# Tracing a minibinder's interface with a PhzF family protein

The target was a bacterial PhzF family phenazine biosynthesis protein.

Target sequence: MLRRQAPLERGVRGAPVGRRADPPGDRDARPQRGRGEGHVVTRTHPPQVASVGLPFLIAELKSRSALERARVNMDGLDALVAEKVTPDVHLYVHSKDEFDLRARMFAPLDGVPEDPATGSANCVLAGLLSHLDEKPDGSFSWRIAQGVEMGRPSTLEARAEKRGGTVEAIRIGGASVMVSEGFIEVG

Starting minibinder, 67 residues: MRISIYDAGSHIVIDIRVEKDGKEYFYQFFYHRSKVPNLEELRKVLKKALREVRKDLPPLKIPVDDL

Here is the predicted structure of the unmutated complex.
Amino acid sequence: MLRRQAPLERGVRGAPVGRRADPPGDRDARPQRGRGEGHVVTRTHPPQVASVGLPFLIAELKSRSALERARVNMDGLDALVAEKVTPDVHLYVHSKDEFDLRARMFAPLDGVPEDPATGSANCVLAGLLSHLDEKPDGSFSWRIAQGVEMGRPSTLEARAEKRGGTVEAIRIGGASVMVSEGFIEVG
Amino acid sequence: MRISIYDAGSHIVIDIRVEKDGKEYFYQFFYHRSKVPNLEELRKVLKKALREVRKDLPPLKIPVDDL
Repeated sequence: MLRRQAPLERGVRGAPVGRRADPPGDRDARPQRGRGEGHVVTRTHPPQVASVGLPFLIAELKSRSALERARVNMDGLDALVAEKVTPDVHLYVHSKDEFDLRARMFAPLDGVPEDPATGSANCVLAGLLSHLDEKPDGSFSWRIAQGVEMGRPSTLEARAEKRGGTVEAIRIGGASVMVSEGFIEVG
Repeated sequence: MRISIYDAGSHIVIDIRVEKDGKEYFYQFFYHRSKVPNLEELRKVLKKALREVRKDLPPLKIPVDDL
């Protein structure tokens, strides 16, 4: 049985997040994928695209404060699209508190300026991190905070099962506080 | 409890939503399409998913064994 590599599809070649040869620039030379210029970690992995269906540009930031300051630059997202890179960006940091990871997901070109709890994005993140782990077998898990910066905190638990170097299954579980938010049924 | 099973492209997703104590709990299980080639394999992964949710949210009764 061939487990797939889908959660770990290779991203577009190692370009810095959002960075171009000629930023339209002016301002800061921020990474164009979603910002945080100079605060992107590349040592563990470069910013890269991964998918379980919907692709996400996954990037690690250096600190929680860099994550908190991250903002969308729409020209940067347009430049990503022009280079055929997904403008749906999932940023994360490693955390040493009650969470293993903290994340933010931006997809304003799909009508979602920021999403408070993104199962598919955290699935590809868990797939990436378990793939990068040196162990060829094991169960990997992460407690993830998302939505904190937008005032809609969610806690997600990601679990990945790896066998023979292959990520075979990923589970995302989560809970969110449903306070004062209106909801509609989409039929 | 709400269960949705759908094709997200390269993966089959089993999405389970449970409301309890004013919170919505969600669980998403992602399987590459090649691991779920037919209805029998889908039933197996659905059972596994439901067992995981039952374990995570006792005393929620989930009729896994009837699947």

The site lay along target strands that included Leu156, Arg159, Arg163 and Thr166 through Val177. Helix residues such as Gly119, Ser120 and Cys123 bordered it, as did loop residues such as Val52 and Met178. None of these binders was made or assayed; every structure and outcome was computed.

## Trial 1: Phe29→Gln

Phe29 sat in the binder's third strand. The starting design had no reliable placement on the target, so its contacts were unknown. The Phe29→Gln variant was predicted to lower affinity, and the starting design remained the current lead. The variant could not be placed either, leaving no contacts to explain the result.

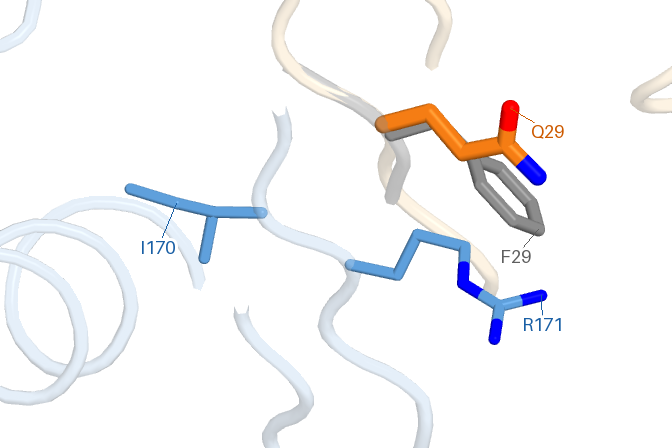
Phe29→Gln is shown with the old side chain gray, the new one orange, and target Ile170 and Arg171 blue. Dashes in these pictures mark polar contacts in a single prediction; some don't hold up in repeat predictions, and the text doesn't count them.

## Trial 2: His11→Phe and Gln28→Met

His11 lay in the binder's second strand and Gln28 in its third, neither with assignable contacts. With both changes swapped in, the design ended up a stronger predicted binder and became the current lead.

It now had a defined pose. Phe11 rested against target Val167, while Met28 met target Gly119 and formed a backbone hydrogen bond with target Ile172. Nonpolar side chains are easier to bury than polar ones, which may have helped, though neither change was tried alone.

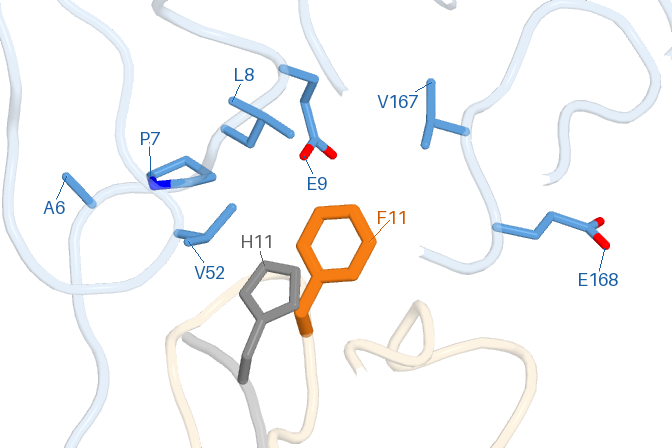
His11→Phe is shown with target residues including Val52, Val167 and Glu168.

## Trial 3: Glu24→Tyr

Glu24, in the binder's third strand, shared a backbone hydrogen bond with target Ser176. All told, the Glu24→Tyr variant was modelled to bind about as well as the current lead and was not kept. Tyrosine made the same bond, which uses main-chain atoms and probably depended little on the side chain.

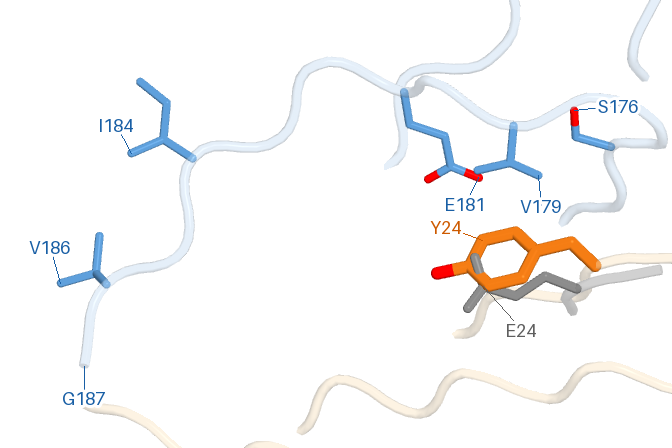
Glu24→Tyr is shown with target residues including Ser176, Val179 and Ile184.

## Trial 4: Tyr6→Phe and Phe26→Ile

Tyr6, in the binder's first strand, had no consistent target contact. Phe26, in the third, nestled against target Ala117, Gly119, Leu156, Gly174 and Ala175, with a backbone hydrogen bond to Gly174. The thing to know about this pair is that it weakened the predicted interaction, so it was dropped.

The binder no longer had a dependable pose. Isoleucine may have filled the ring's space poorly, but a cost from the change at position 6 could not be excluded.

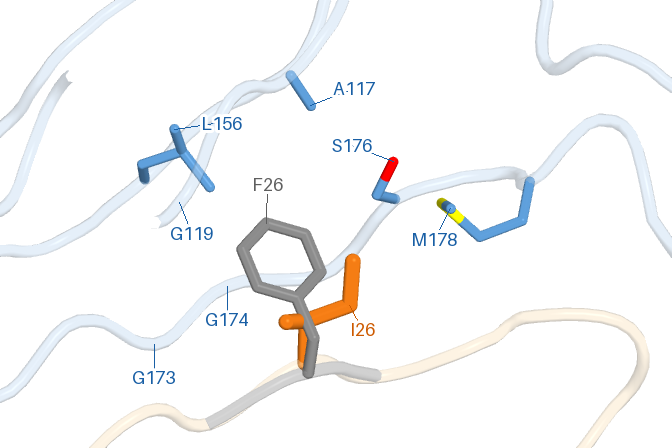
Phe26→Ile is shown with target residues including Ala117, Gly119 and Leu156.

## Trial 5: Glu24→Phe

This trial put phenylalanine in place of binder Glu24, the backbone partner of target Ser176. Binding held steady, according to the model, and the current lead stayed. Phe24 kept the bond and also reached target Met178, but that extra packing apparently added little.

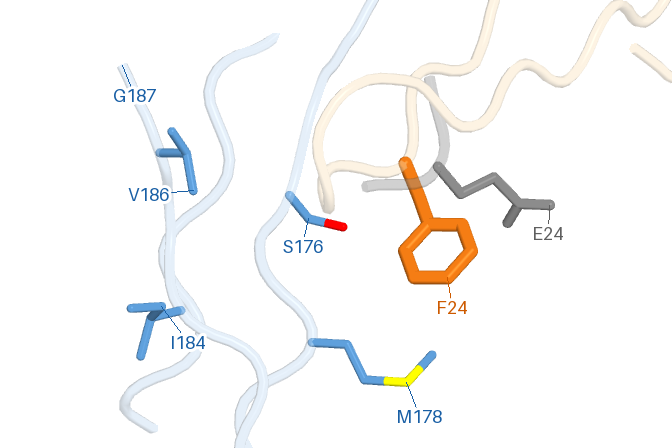
Glu24→Phe is shown with target residues including Ser176 and Met178.

## Trial 6: Phe26→Leu and Lys35→Asp

Binder Phe26 covered the patch around target Ala117 and Leu156, and Lys35, in a binder loop, lay against target Glu168. This variant was predicted to lower affinity sharply and was discarded.

No reliable pose remained. Leucine lacks a broad, flat ring, and aspartate may have brought a negative charge near the target's glutamate. Either change, or both, could have been responsible.

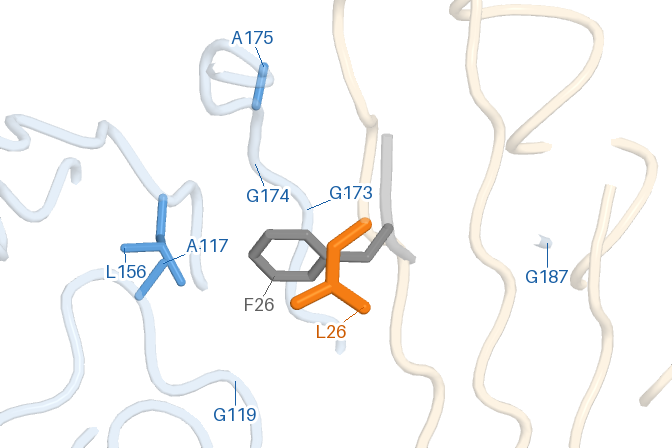
Phe26→Leu is shown with target residues including Ala117, Leu156 and Ala175.

## Trial 7: Glu24→Gln

Binder Glu24 carried a negative charge but engaged target Ser176 through its backbone. With glutamine swapped in, predicted binding ended up much like that of the current lead, which was retained. The hydrogen bond persisted, suggesting that the charge mattered little.

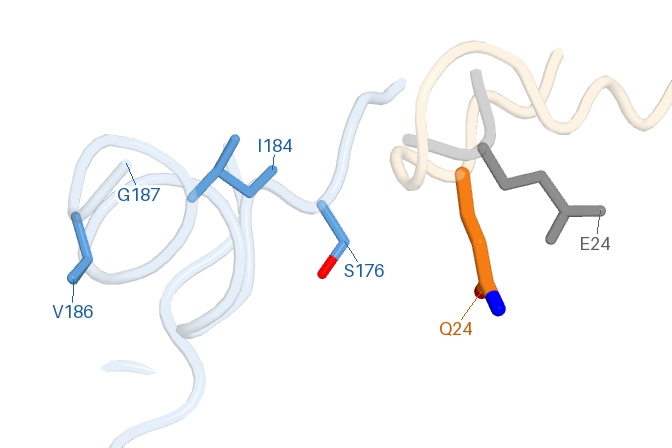
Glu24→Gln is shown with target Ser176, Ile184, Val186 and Gly187.

## Trial 8: Ser10→Asp

Ser10 sat in a binder loop with no lasting target contact. All told, the Ser10→Asp variant was computed to bind more strongly, and it became the current lead. Asp10 had no steady partner either, so the contacts did not explain the gain. Aspartate often suits tight turns, making an effect on loop shape one possibility.

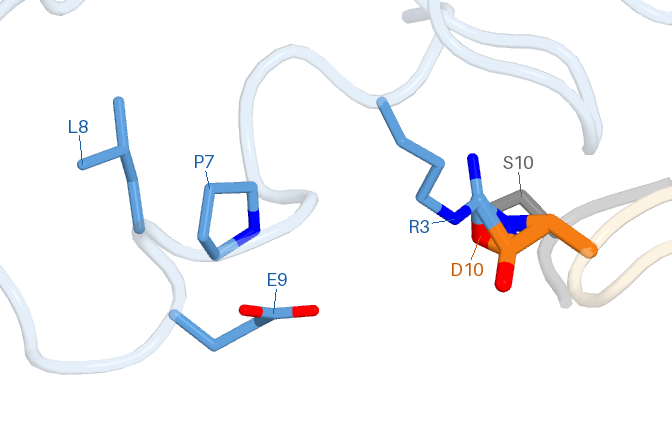
Ser10→Asp is shown with target Arg3, Pro7, Leu8 and Glu9.

## Trial 9: Phe26→Val

In the current lead, binder Phe26 touched target Ala117, Leu156, Gly174 and Ala175. The main point about Phe26→Val is that it weakened the modelled interaction and was set aside.

Valine preserved the backbone bond to target Gly174 but lost the packing, and binder Met28 lost contact with target Ser120. This single change pointed to the side chain itself: valine was probably too short to fill the space, consistent with the isoleucine and leucine results.

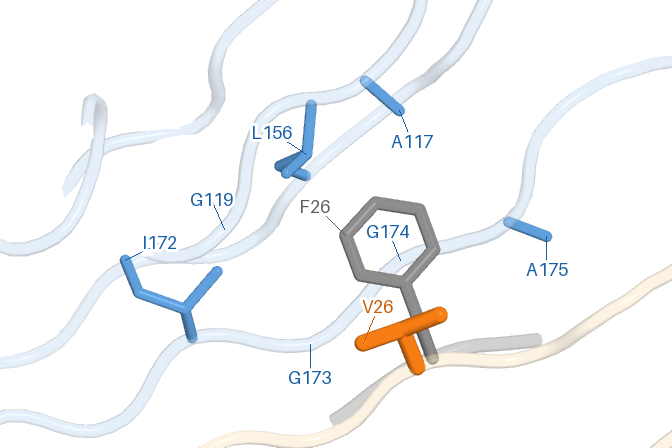
Phe26→Val is shown with target residues including Ala117, Leu156 and Gly174.

## Trial 10: Glu52→Lys and Asp56→Met

On the binder's helix, Glu52 formed salt bridges with target Arg159 and Arg171, while Asp56 only grazed Arg171. When lysine and methionine were tried there, predicted binding dropped, and neither was kept.

Both new side chains lay against target Arg171, but the salt bridges were gone and Lys52 put positive charge beside it. The binder shifted, and its Tyr27 lost contact with target Gly173. Charge repulsion was a plausible cause, although methionine's share was unknown.

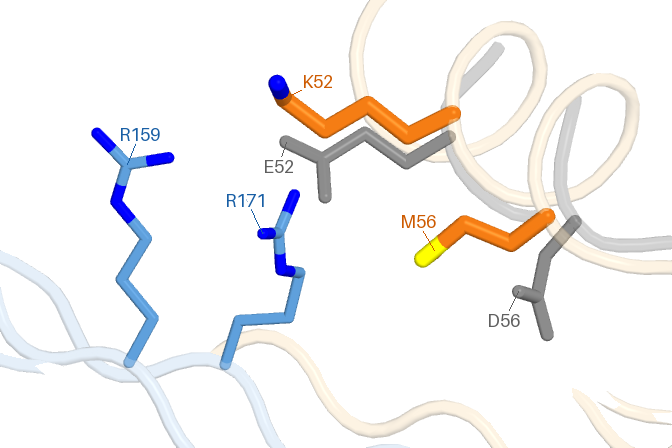
Glu52→Lys and Asp56→Met are shown with target Arg159 and Arg171.

## Trial 11: Lys35→Met

Binder Lys35 leaned on target Glu168 and formed a salt bridge with it, but also sat near positively charged target Arg163. The Lys35→Met variant was predicted to preserve affinity and was not adopted. Methionine kept the packing while giving up both an attraction and a repulsion, which may have roughly cancelled.

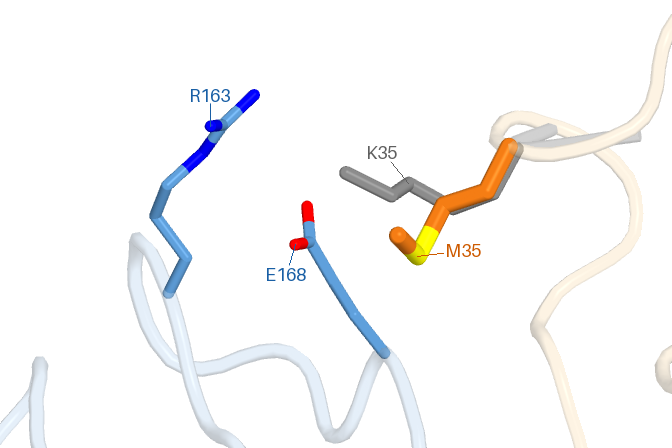
Lys35→Met is shown with target Arg163 and Glu168.

## Trial 12: Ala8→Ile

Ala8, in a binder loop, brushed target Val52 and Gly53. Swapping in isoleucine gave a weaker predicted binder, so alanine stayed. Ile8 pressed more fully against both residues, but the pose moved and binder Met28 parted from target Ser120. The added bulk may have pushed the binder out of a better fit.

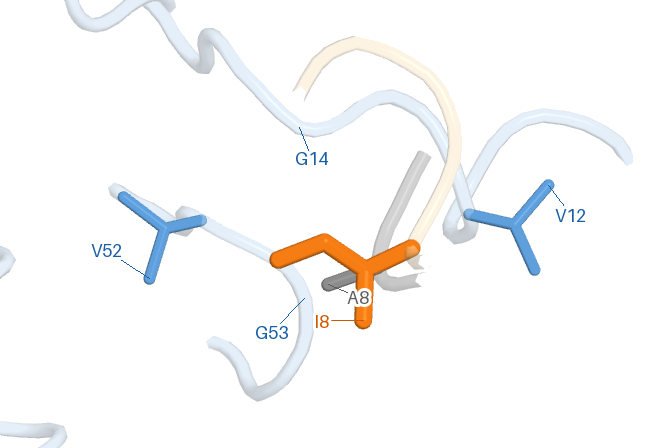
Ala8→Ile is shown with target Val12, Gly14, Val52 and Gly53.

## Trial 13: Tyr25→Phe

Tyr25, in the binder's third strand, rested on target Ala175. Overall, the Tyr25→Phe variant was expected to bind much the same, and the current lead stood. Phenylalanine kept the contact, suggesting that tyrosine's hydroxyl was dispensable.

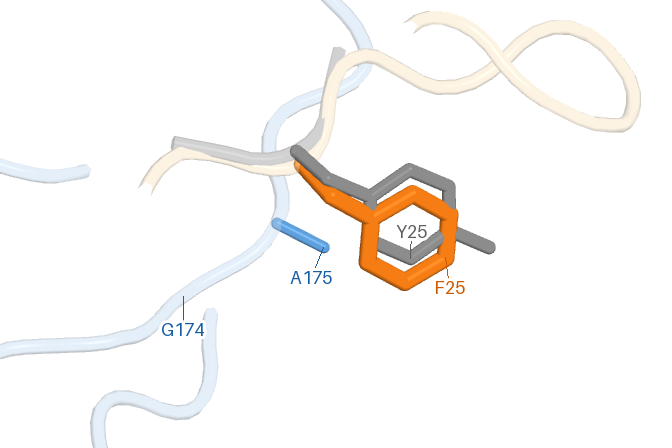
Tyr25→Phe is shown with target Gly174 and Ala175.

## Trial 14: Phe30→Ala and Asp56→Glu

Phe30, in the binder's third strand, contacted target Val52 and Cys123 and shared a backbone hydrogen bond with target Ile170. Binder Asp56 scarcely reached target Arg171. The thing to know about these changes is that together they greatly strengthened the predicted interaction, and the variant became the current lead.

Ala30 retained only the backbone bond, while Glu56 formed a salt bridge with target Arg171. Binder Met28 gained contact with target Cys123, and binder His32 with target Thr166. Glutamate's extra methylene probably supplied reach, and removing the ring may have let the strand settle closer. Their separate contributions were unresolved.

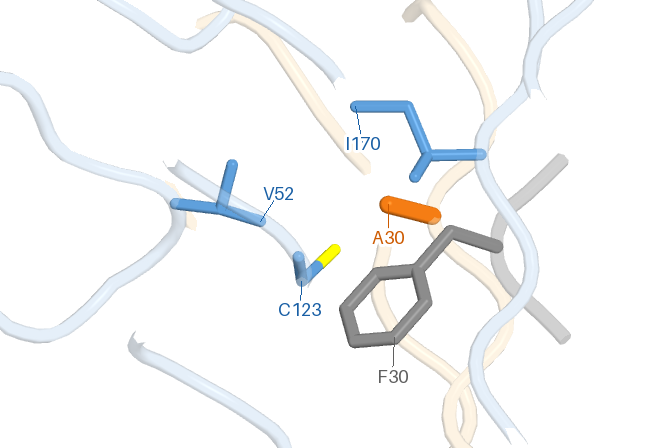
Phe30→Ala is shown with target Val52, Cys123 and Ile170.

## Trial 15: Glu19→Val

Glu19, in the binder's second strand, lay against target Met178. With valine tried in its place, computed binding held steady, and the change was not carried forward. Val19 made no persistent target contact, so the original one probably contributed little.

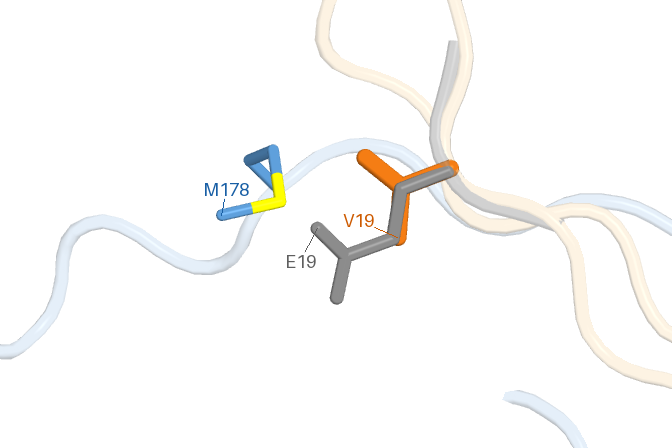
Glu19→Val is shown with target Met178.

## The final design

The best design came from trial 14 and carried Ser10→Asp, His11→Phe, Gln28→Met, Phe30→Ala and Asp56→Glu. It had a confidently modelled interface and far better predicted binding than the start.

Final sequence: MRISIYDAGDFIVIDIRVEKDGKEYFYMFAYHRSKVPNLEELRKVLKKALREVRKELPPLKIPVDDL

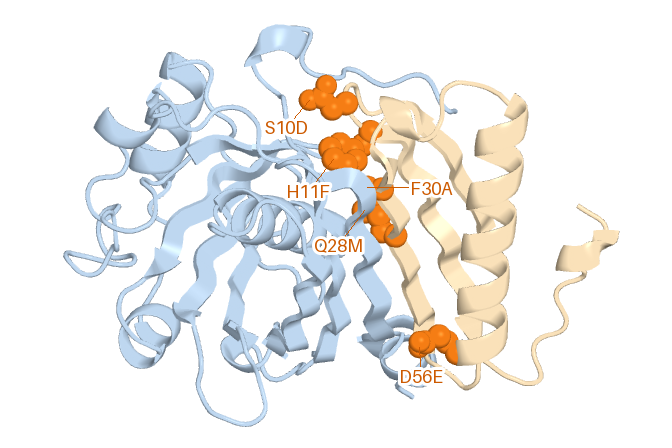
The final complex is shown with the target pale blue, the binder pale orange, and side chains that differ from the start as orange spheres.

## What this target wants from a binder

The predictions favored a binder strand paired with the target's backbone. Binder residues 22, 24, 26, 28, 30 and 32 hydrogen-bonded to target Met178, Ser176, Gly174, Ile172, Ile170 and Glu168, respectively.

Among binder side chains, they favored phenylalanine at 26 against target Ala117 and Leu156. They also favored Met28 near target Gly119 and Cys123, Phe11 against target Val52 and Ile170, and a small residue at 30, though these three came from paired changes. Glutamates at binder positions 52 and 56 suited the target's Arg159 and Arg171 patch, and aspartate at 10 helped for unclear reasons. Positions 19, 24, 25 and 35 tolerated the replacements tried.

The predictions argued against smaller aliphatic side chains at binder position 26, extra bulk at 8, and exchanging the acidic pair at 52 and 56 for positive and nonpolar residues.